# Fitting a helical minibinder to a DUF1653 protein

The starting design is an 85-residue minibinder that lays its second helix across the strands and loops of a DUF1653 domain-containing protein from Pseudomonadota.

Target sequence: MLNDQFPSPDLIGEYRQFGEMGPAYKIVRPVRRVDKDDWVLLIEVLETGEETEYRFSKVKNDPKVH

Starting binder: SRFERRLERLFRALRRLMRRFRRRPLRRPIIRRLRGKLWIIKIYYDEFSASGEISPAERAYLEALFDEFEEEFDAVVAELEELAQ

In silico complex, binder last:
């Protein structure tokens, strides 16, 4: 249901890193819309195994993991 | 800001720790876990500060996270130093 509304479902299950030097994370699922044009996603920070909320708008600026 | 300085100091300390144990692969996972935890704190700080003002509740939460991290950081360093002896 939320995956159908989320504009970038192809990101779900992919890996990125926090900026140029940060740890890798997995994009788990969308959580909710925020503001007019953004979403909160659930991500898993791989080095801790912890899930946390993180904005879709920030994911767009984070590099893909090689 | 005070939180930004605290983050900068902790990231610098973490980088030094990672360099110190660069050639100790059995020690890398515990140090990398500290890195992940510090980045999670940074995520909370960035989100709370995005509106331009951090609420008293958000400030208290961040301070608790930083205090807990620093305790864990110190404990990991002590453990690593004991093992290096």
């Amino acid at each position: 249901m939320l995956n159908d509304q989320f504009p970038s479902p192809d990101l779900i299950g992919e890996y990125r890193q926090f900026g140029e030097m940060g740890p890798a994370y997995k994009i788990v699922r969308p959580v909710r819309r925020v503001d007019k044009d953004d979403w909160v996603l659930l991500i898993e920070v791989l080095e801790t195994g912890e899930e946390t909320e993180y904005r879709f708008s920030k994911v767009k600026n984070d590099p893909k993991v090689h | 800001s005070r939180f930004e300085r605290r983050l900068e100091r902790l990231f610098r300390a973490l980088r030094r720790l990672m360099r110190r144990f660069r050639r100790r692969p059995l020690r890398r996972p515990i140090i990398r876990r500290l890195r992940g935890k510090l980045w999670i704190i940074k995520i909370y700080y960035d989100e709370f500060s995005a509106s331009g003002e951090i609420s008293p509740a958000e400030r208290a939460y961040l301070e608790a996270l930083f205090d807990e991290f620093e305790e864990e950081f110190d404990a990991v360093v002590a453990e690593l130093e004991e093992l290096a002896q």

In the middle of the interface, binder Trp39 rests on target Phe18, Gly22 and Pro23, binder Ile40 on target Val45 and Glu50, and binder Ile43 on target Phe18 and Tyr54. Toward one end, binder Arg32 and Arg33 lie against target loop residues Glu47 and Thr48, while binder Arg35 and Lys37 form salt bridges with target Glu47 and Glu50, respectively. At the other end, the binder's own Glu47 pairs with target Arg55.

All structures here are computer models, and every effect on binding is predicted from them rather than measured. Mutations are always in the binder, and each design is built from and compared with the best so far, called the incumbent.

## The middle of the binding helix

Q: How does the starting design respond to Arg33→Thr + Gly36→Phe + Ile40→Tyr + Glu47→Asp?

A: Predicted binding is far weaker, and the mutations are dropped. The binder cannot be placed reliably, so its new contacts are unknown. Binder Gly36 originally skims target Pro23, Val45, Glu47 and Thr48, and aromatic rings here and at position 40 may crowd the interface, though no single mutation can be blamed.

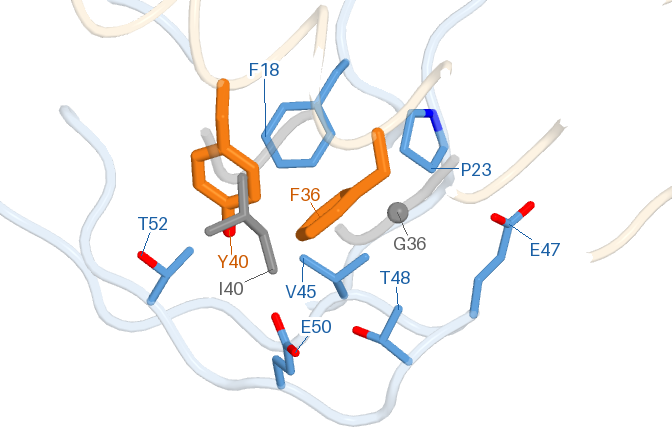
Gly36→Phe and Ile40→Tyr, with old side chains gray, new ones orange, and target residues, including Pro23, Val45 and Glu50, blue. Only one of the repeated predictions is pictured each time, with dashes for its possible hydrogen bonds; some don't hold up in repeat predictions, and the text doesn't count them.

Q: What does Ile40→Val do?

A: It ranks worse, so isoleucine stays. Where isoleucine sits against target Val45 and Glu50, valine only grazes target Val45 and Thr52. Being one carbon smaller, it probably leaves this spot underfilled.

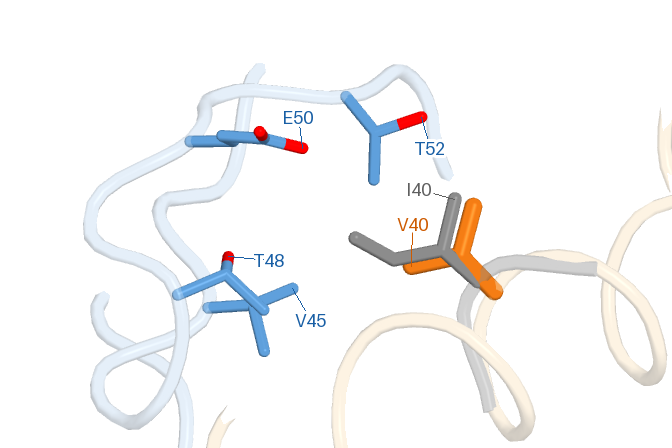
Ile40→Val beside target Val45, Thr48, Glu50 and Thr52.

## Around target Tyr54 and Arg55

Q: What follows from Ala50→Arg?

A: Predicted affinity is higher, and this design becomes the incumbent. Alanine has no lasting contact, whereas arginine forms a salt bridge with target loop residue Asp35 and lies along target Arg55. Binder Asp46 also gains a salt bridge to target Lys58. These gains apparently outweigh the cost of bringing positively charged arginines together.

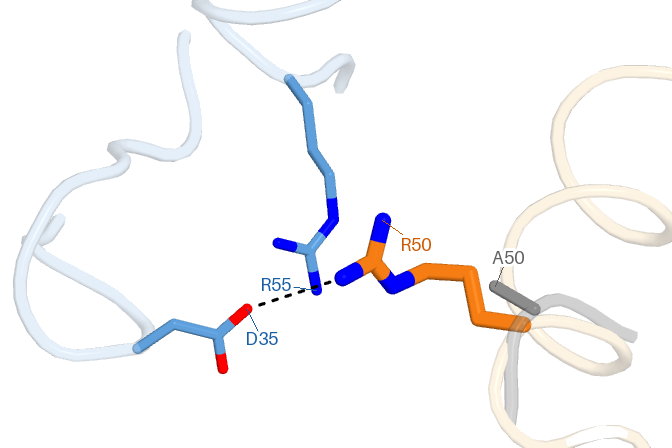
Ala50→Arg with target Asp35 and Arg55.

Q: How does Glu4→Arg + Ile43→Val + Tyr44→His fare?

A: It ranks better, and all three mutations carry forward. The contacts at these positions do not explain why. Position 4, in the first helix, does not engage the target, valine keeps isoleucine's hydrophobic contact with target Phe18 and Tyr54, and histidine brushes target Thr52 as lightly as tyrosine does.

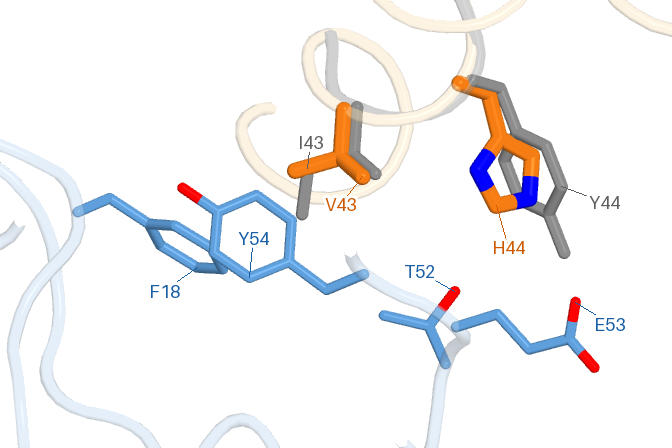
Ile43→Val and Tyr44→His near target Phe18, Thr52, Glu53 and Tyr54.

## The charged ends of the interface

Q: What is the effect of Arg32→Lys?

A: Predicted binding is about the same, and the incumbent stays. Lysine lies against target Glu47 as arginine does, suggesting that either long, positive side chain suits this acidic loop.

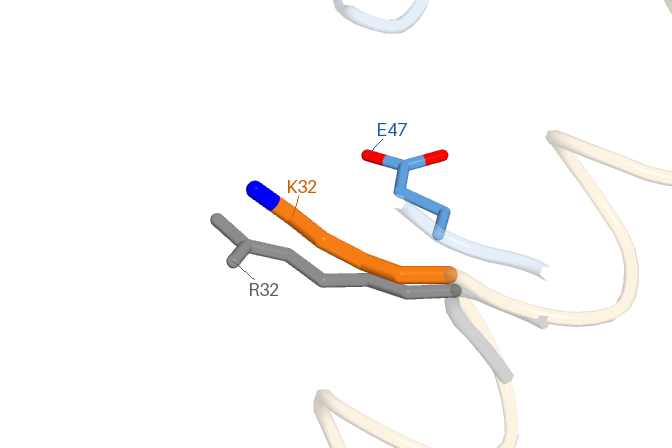
Arg32→Lys next to target Glu47.

Q: What happens with Arg50→Leu?

A: It is predicted to impair binding severely and is not kept. Leucine cannot replace the salt bridge to target Asp35, a plausible cause, but the modelled placement is too uncertain to show new contacts.

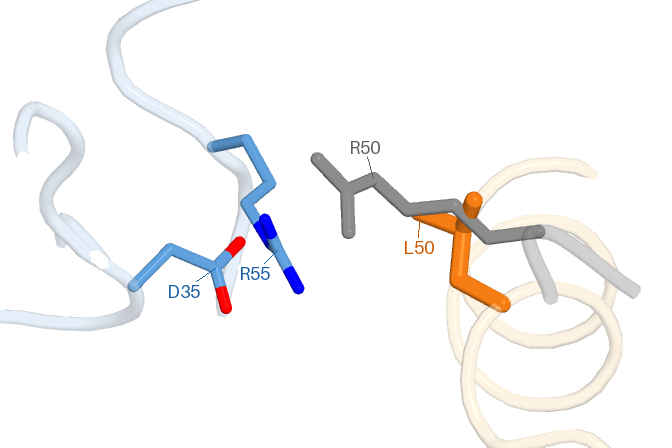
Arg50→Leu with target Asp35 and Arg55.

Q: Where does Arg32→Lys + Ser49→Ala + Arg50→Leu + Tyr61→Glu rank?

A: It comes out roughly level with the incumbent, which is retained. Binder Leu50 rests on target Arg55 without the bridge to target Asp35, binder Lys32 still meets target Glu47, and positions 49 and 61 have no stable target partner. These contacts leave the tolerance of leucine unexplained, but the bridge is evidently not required in every setting.

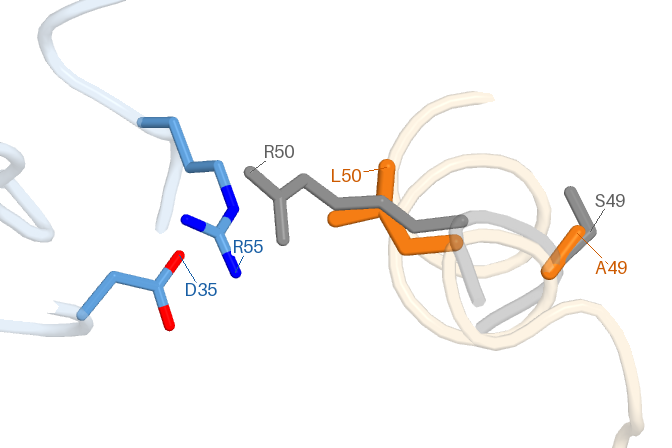
Arg50→Leu and Ser49→Ala, shown with target Asp35 and Arg55.

Q: What does Asp46→Glu bring?

A: Predicted affinity is essentially unchanged, and the mutation is not adopted. In this incumbent, aspartate only just reaches Lys58, on a target helix. The longer glutamate forms a salt bridge with it, and binder Lys37 gains contact with target Thr48. Added contacts need not raise a design's rank.

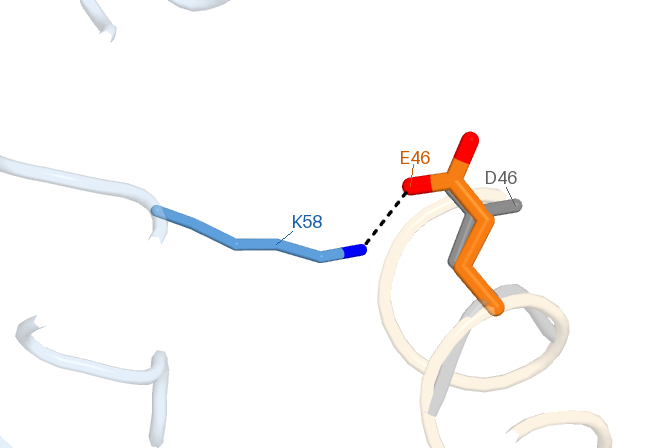
Asp46→Glu beside target Lys58.

Q: How does Ser1→Asn + Val43→Ile + Arg50→Leu compare?

A: It ranks far worse and is discarded. Position 1 stays off the target, and binder Ile43 keeps target Phe18 and Tyr54, but position 50 loses its hold on target Asp35 and Arg55. Several turns away, binder Arg35 loses target Pro23 and Glu47, which suggests that the helix sits differently.

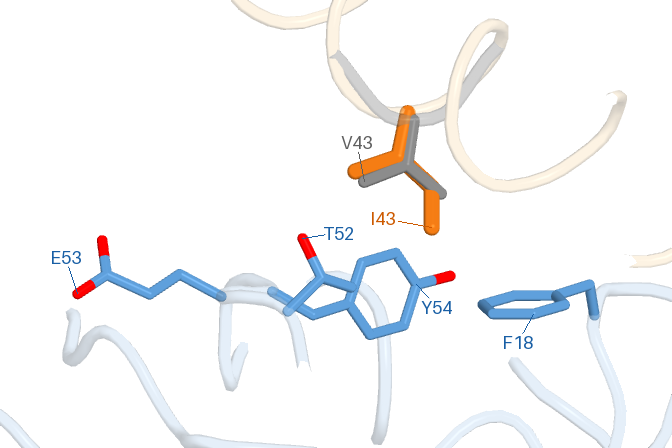
Val43→Ile among target Phe18, Thr52, Glu53 and Tyr54.

Q: And Val43→Ile + Arg50→Leu + Leu65→Met?

A: Predicted binding is again much weaker, leaving the incumbent in place. Binder Ile43 still meets the same aromatic rings, binder Leu50 and Met65 make no lasting contact, and binder Arg35 again parts from target Pro23 and Glu47. Suspicion falls on the mutations shared with the previous design, especially Arg50→Leu, which is harmful alone.

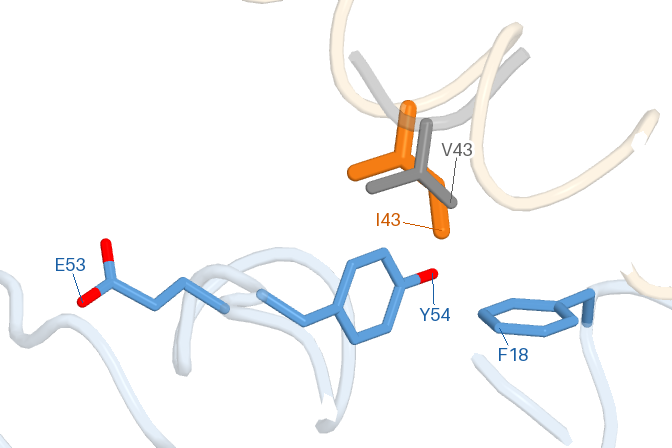
Val43→Ile with target Phe18, Glu53 and Tyr54.

Q: What comes of Arg32→Lys + Asp46→Glu + Leu83→Met?

A: The ranking hardly moves, and none is kept. Binder Lys32 preserves the contact with target Glu47, and binder Glu46 bridges to target Lys58, just as each does alone. Position 83, in the third helix, is outside the interface.

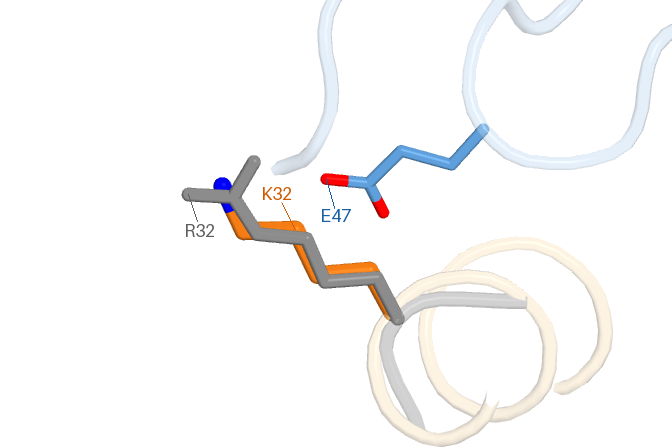
Arg32→Lys alongside target Glu47.

## The binding face and its supporting helices

Q: What is the outcome of Arg35→Tyr + Gly36→Leu + Lys37→Phe + Ile40→His?

A: Predicted affinity is far lower, so the incumbent stands. No dependable arrangement of the complex emerges. The mutations remove the positive partners of target Glu47 and Glu50, add bulk at the glycine and put a polar ring where isoleucine meets target Val45. Any of these could contribute.

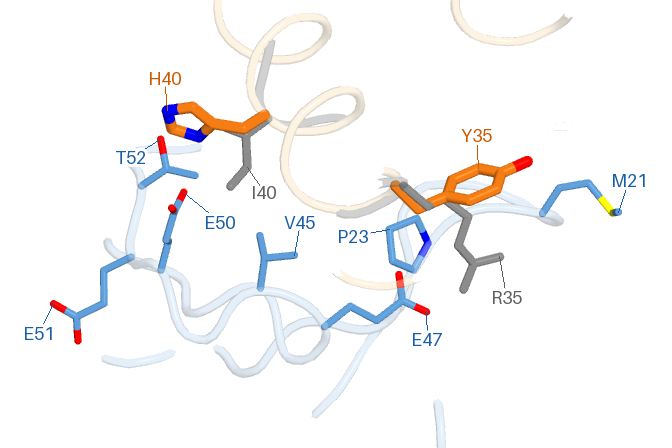
Arg35→Tyr and Ile40→His, overlaid on the earlier design's pose, near target Met21, Pro23, Val45, Glu47, Glu50 and Thr52.

Q: How does Phe21→Tyr + Pro29→Arg + Ile31→Val + Asp46→Glu perform?

A: The set is predicted to improve binding and gives the new incumbent. Only position 46 engages the target, turning a faint touch on target Lys58 into a salt bridge, yet that mutation alone is neutral. Replacing proline may steady the binding helix, but no design separates that from the changes at positions 21 and 31.

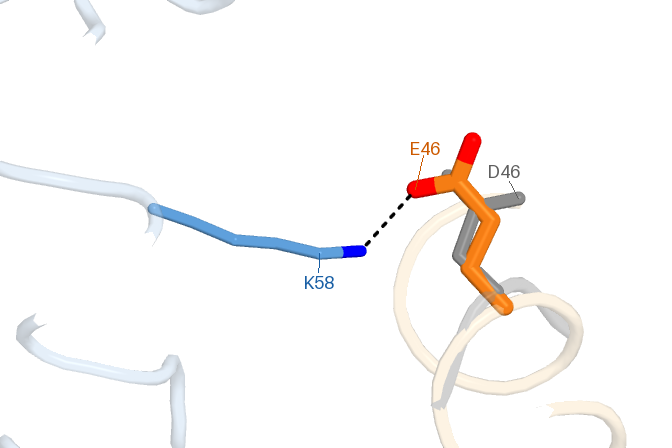
Asp46→Glu with target Lys58.

Q: What about Arg32→Glu + Arg35→His + Arg50→Ala?

A: This design ranks much worse and is set aside. Binder Glu32 still touches target Glu47, now placing like charges together. Binder His35 rests on target Gly22 and Pro23 but lacks the arginine's salt bridge to target Glu47 and its hydrogen bond, present in this incumbent, to the backbone of target Met21. Binder Ala50 gives up target Asp35 and Arg55. Poorer charge matching at both ends is the likely cause.

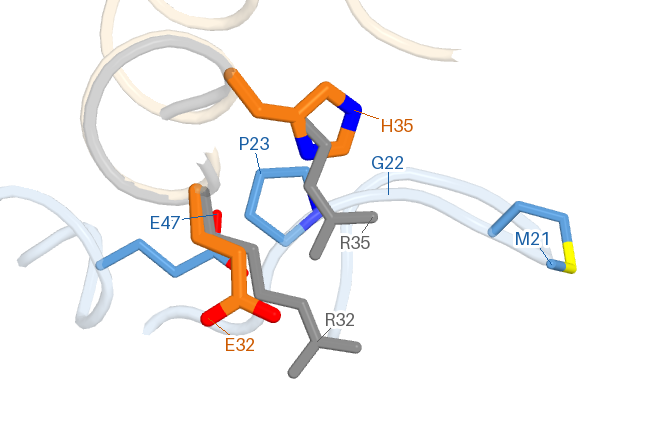
Arg35→His and Arg32→Glu near target Met21, Gly22, Pro23 and Glu47.

Q: What does Lys37→Ile change?

A: Predicted binding is weaker, and lysine is kept. Its salt bridge with target Glu50 gives way to a glancing contact with target Thr48, and binder Arg32 loses target Glu47. A new hydrogen bond from binder His44 to target Thr52 seems insufficient compensation for putting a hydrocarbon on this acidic edge.

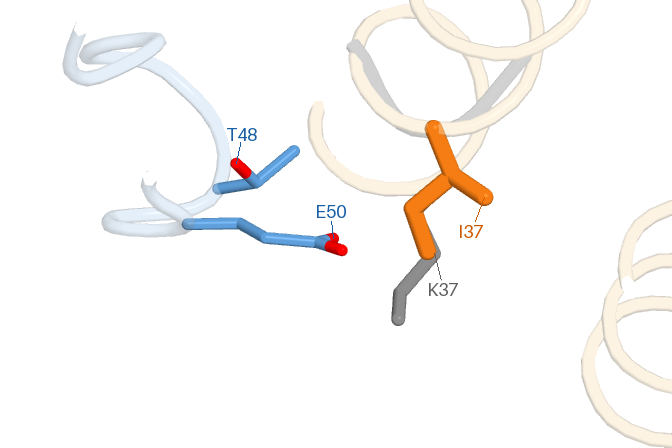
Lys37→Ile beside target Thr48 and Glu50.

Q: How does His44→Ser turn out?

A: Predicted affinity is much lower, so histidine remains. Both residues merely brush target Thr52, which explains little. Elsewhere, binder Arg35 loses its salt bridge to target Glu47 as binder Arg32 gains one, binder Trp39 loses target Gly22, and binder Ile40 picks up target Thr48. Histidine may help seat the helix indirectly.

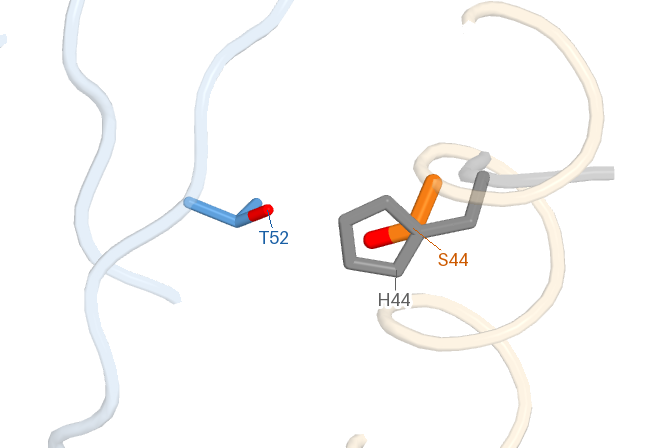
His44→Ser next to target Thr52.

Q: What results from Arg35→Ala + Glu47→Lys + Arg50→Lys?

A: Together they are predicted to impair binding greatly, and none carries forward. With no trustworthy model of the complex, the reasons are inferred. Alanine cannot make the polar contacts of binder Arg35, and lysine at binder position 47 would face target Arg55 with a like charge. Whether lysine can serve at position 50 remains open.

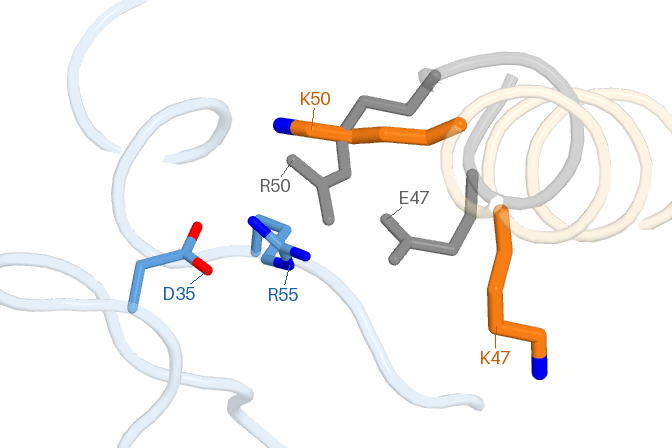
Arg50→Lys and Glu47→Lys with target Asp35 and Arg55.

Q: What does Asp74→Ala do?

A: It ranks about the same, and the incumbent stays. Neither residue at this third-helix position holds on to the target, so removing the charge costs no interface contact.

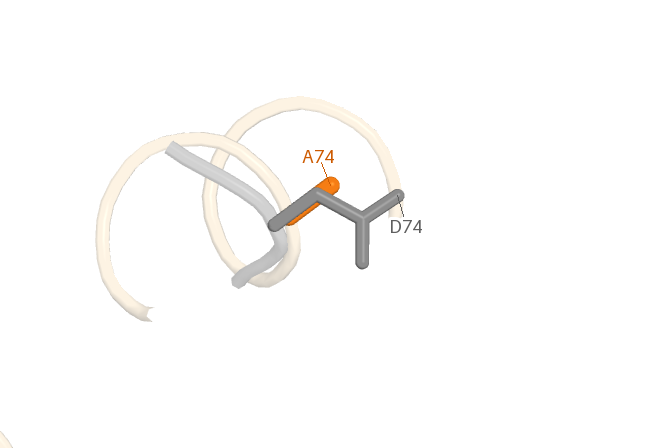
Asp74→Ala, with no target residue near enough to draw.

Q: How does Leu65→Met fare alone?

A: Predicted binding is much the same, and leucine is retained. This third-helix position has no lasting target contact with either residue. That supports attributing the earlier drop with Val43→Ile + Arg50→Leu + Leu65→Met to its other mutations.

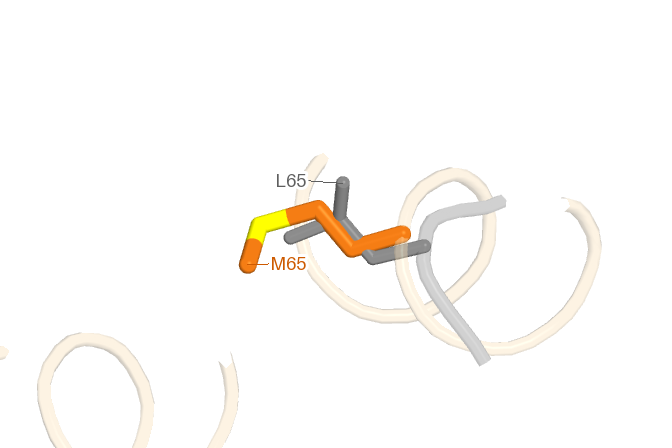
Leu65→Met, with no target residue within drawing range.

## The interface as a whole

The best design overall is the incumbent formed by Phe21→Tyr + Pro29→Arg + Ile31→Val + Asp46→Glu, which also inherits Ala50→Arg and Glu4→Arg + Ile43→Val + Tyr44→His. It ranks far better than the start, and its interface is modelled with confidence.

Final binder: SRFRRRLERLFRALRRLMRRYRRRPLRRRIVRRLRGKLWIIKVHYEEFSRSGEISPAERAYLEALFDEFEEEFDAVVAELEELAQ

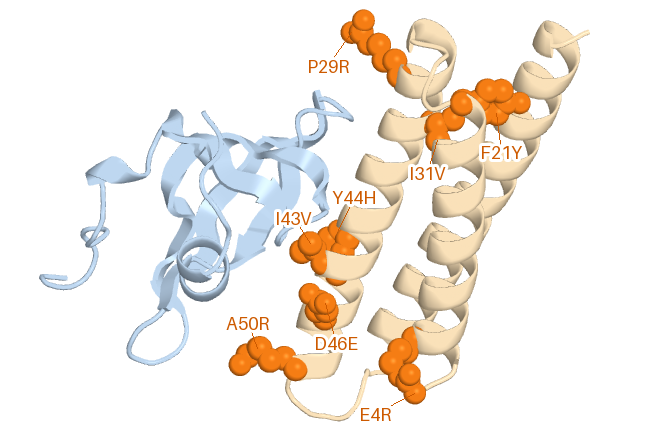
The final complex, with the target pale blue, the binder pale orange and side chains that differ from the start as orange spheres.

The predictions favor a helix with a hydrophobic middle: binder Trp39, never varied here, over target Phe18, Gly22 and Pro23; isoleucine in preference to valine at position 40, against target Val45, Glu50 and Thr52; and a branched residue such as valine at 43, on target Phe18 and Tyr54. Histidine is strongly preferred to serine at 44, despite its faint contact.

Around that middle, they favor complementary charges. Binder Arg35, with arginine or lysine at 32, meets target Glu47, and binder Lys37 meets target Glu50. Binder Arg50 reaches target Asp35 and is the only gain traced to a single mutation. Binder Glu47 pairs with target Arg55, and either acidic residue serves at 46, near target Lys58.

The predictions generally disfavor removing or reversing these charges, although one combination tolerates leucine at 50. They also disfavor designs with bulky residues at binder position 36 and rings at 40, changes seen only together and alongside other mutations.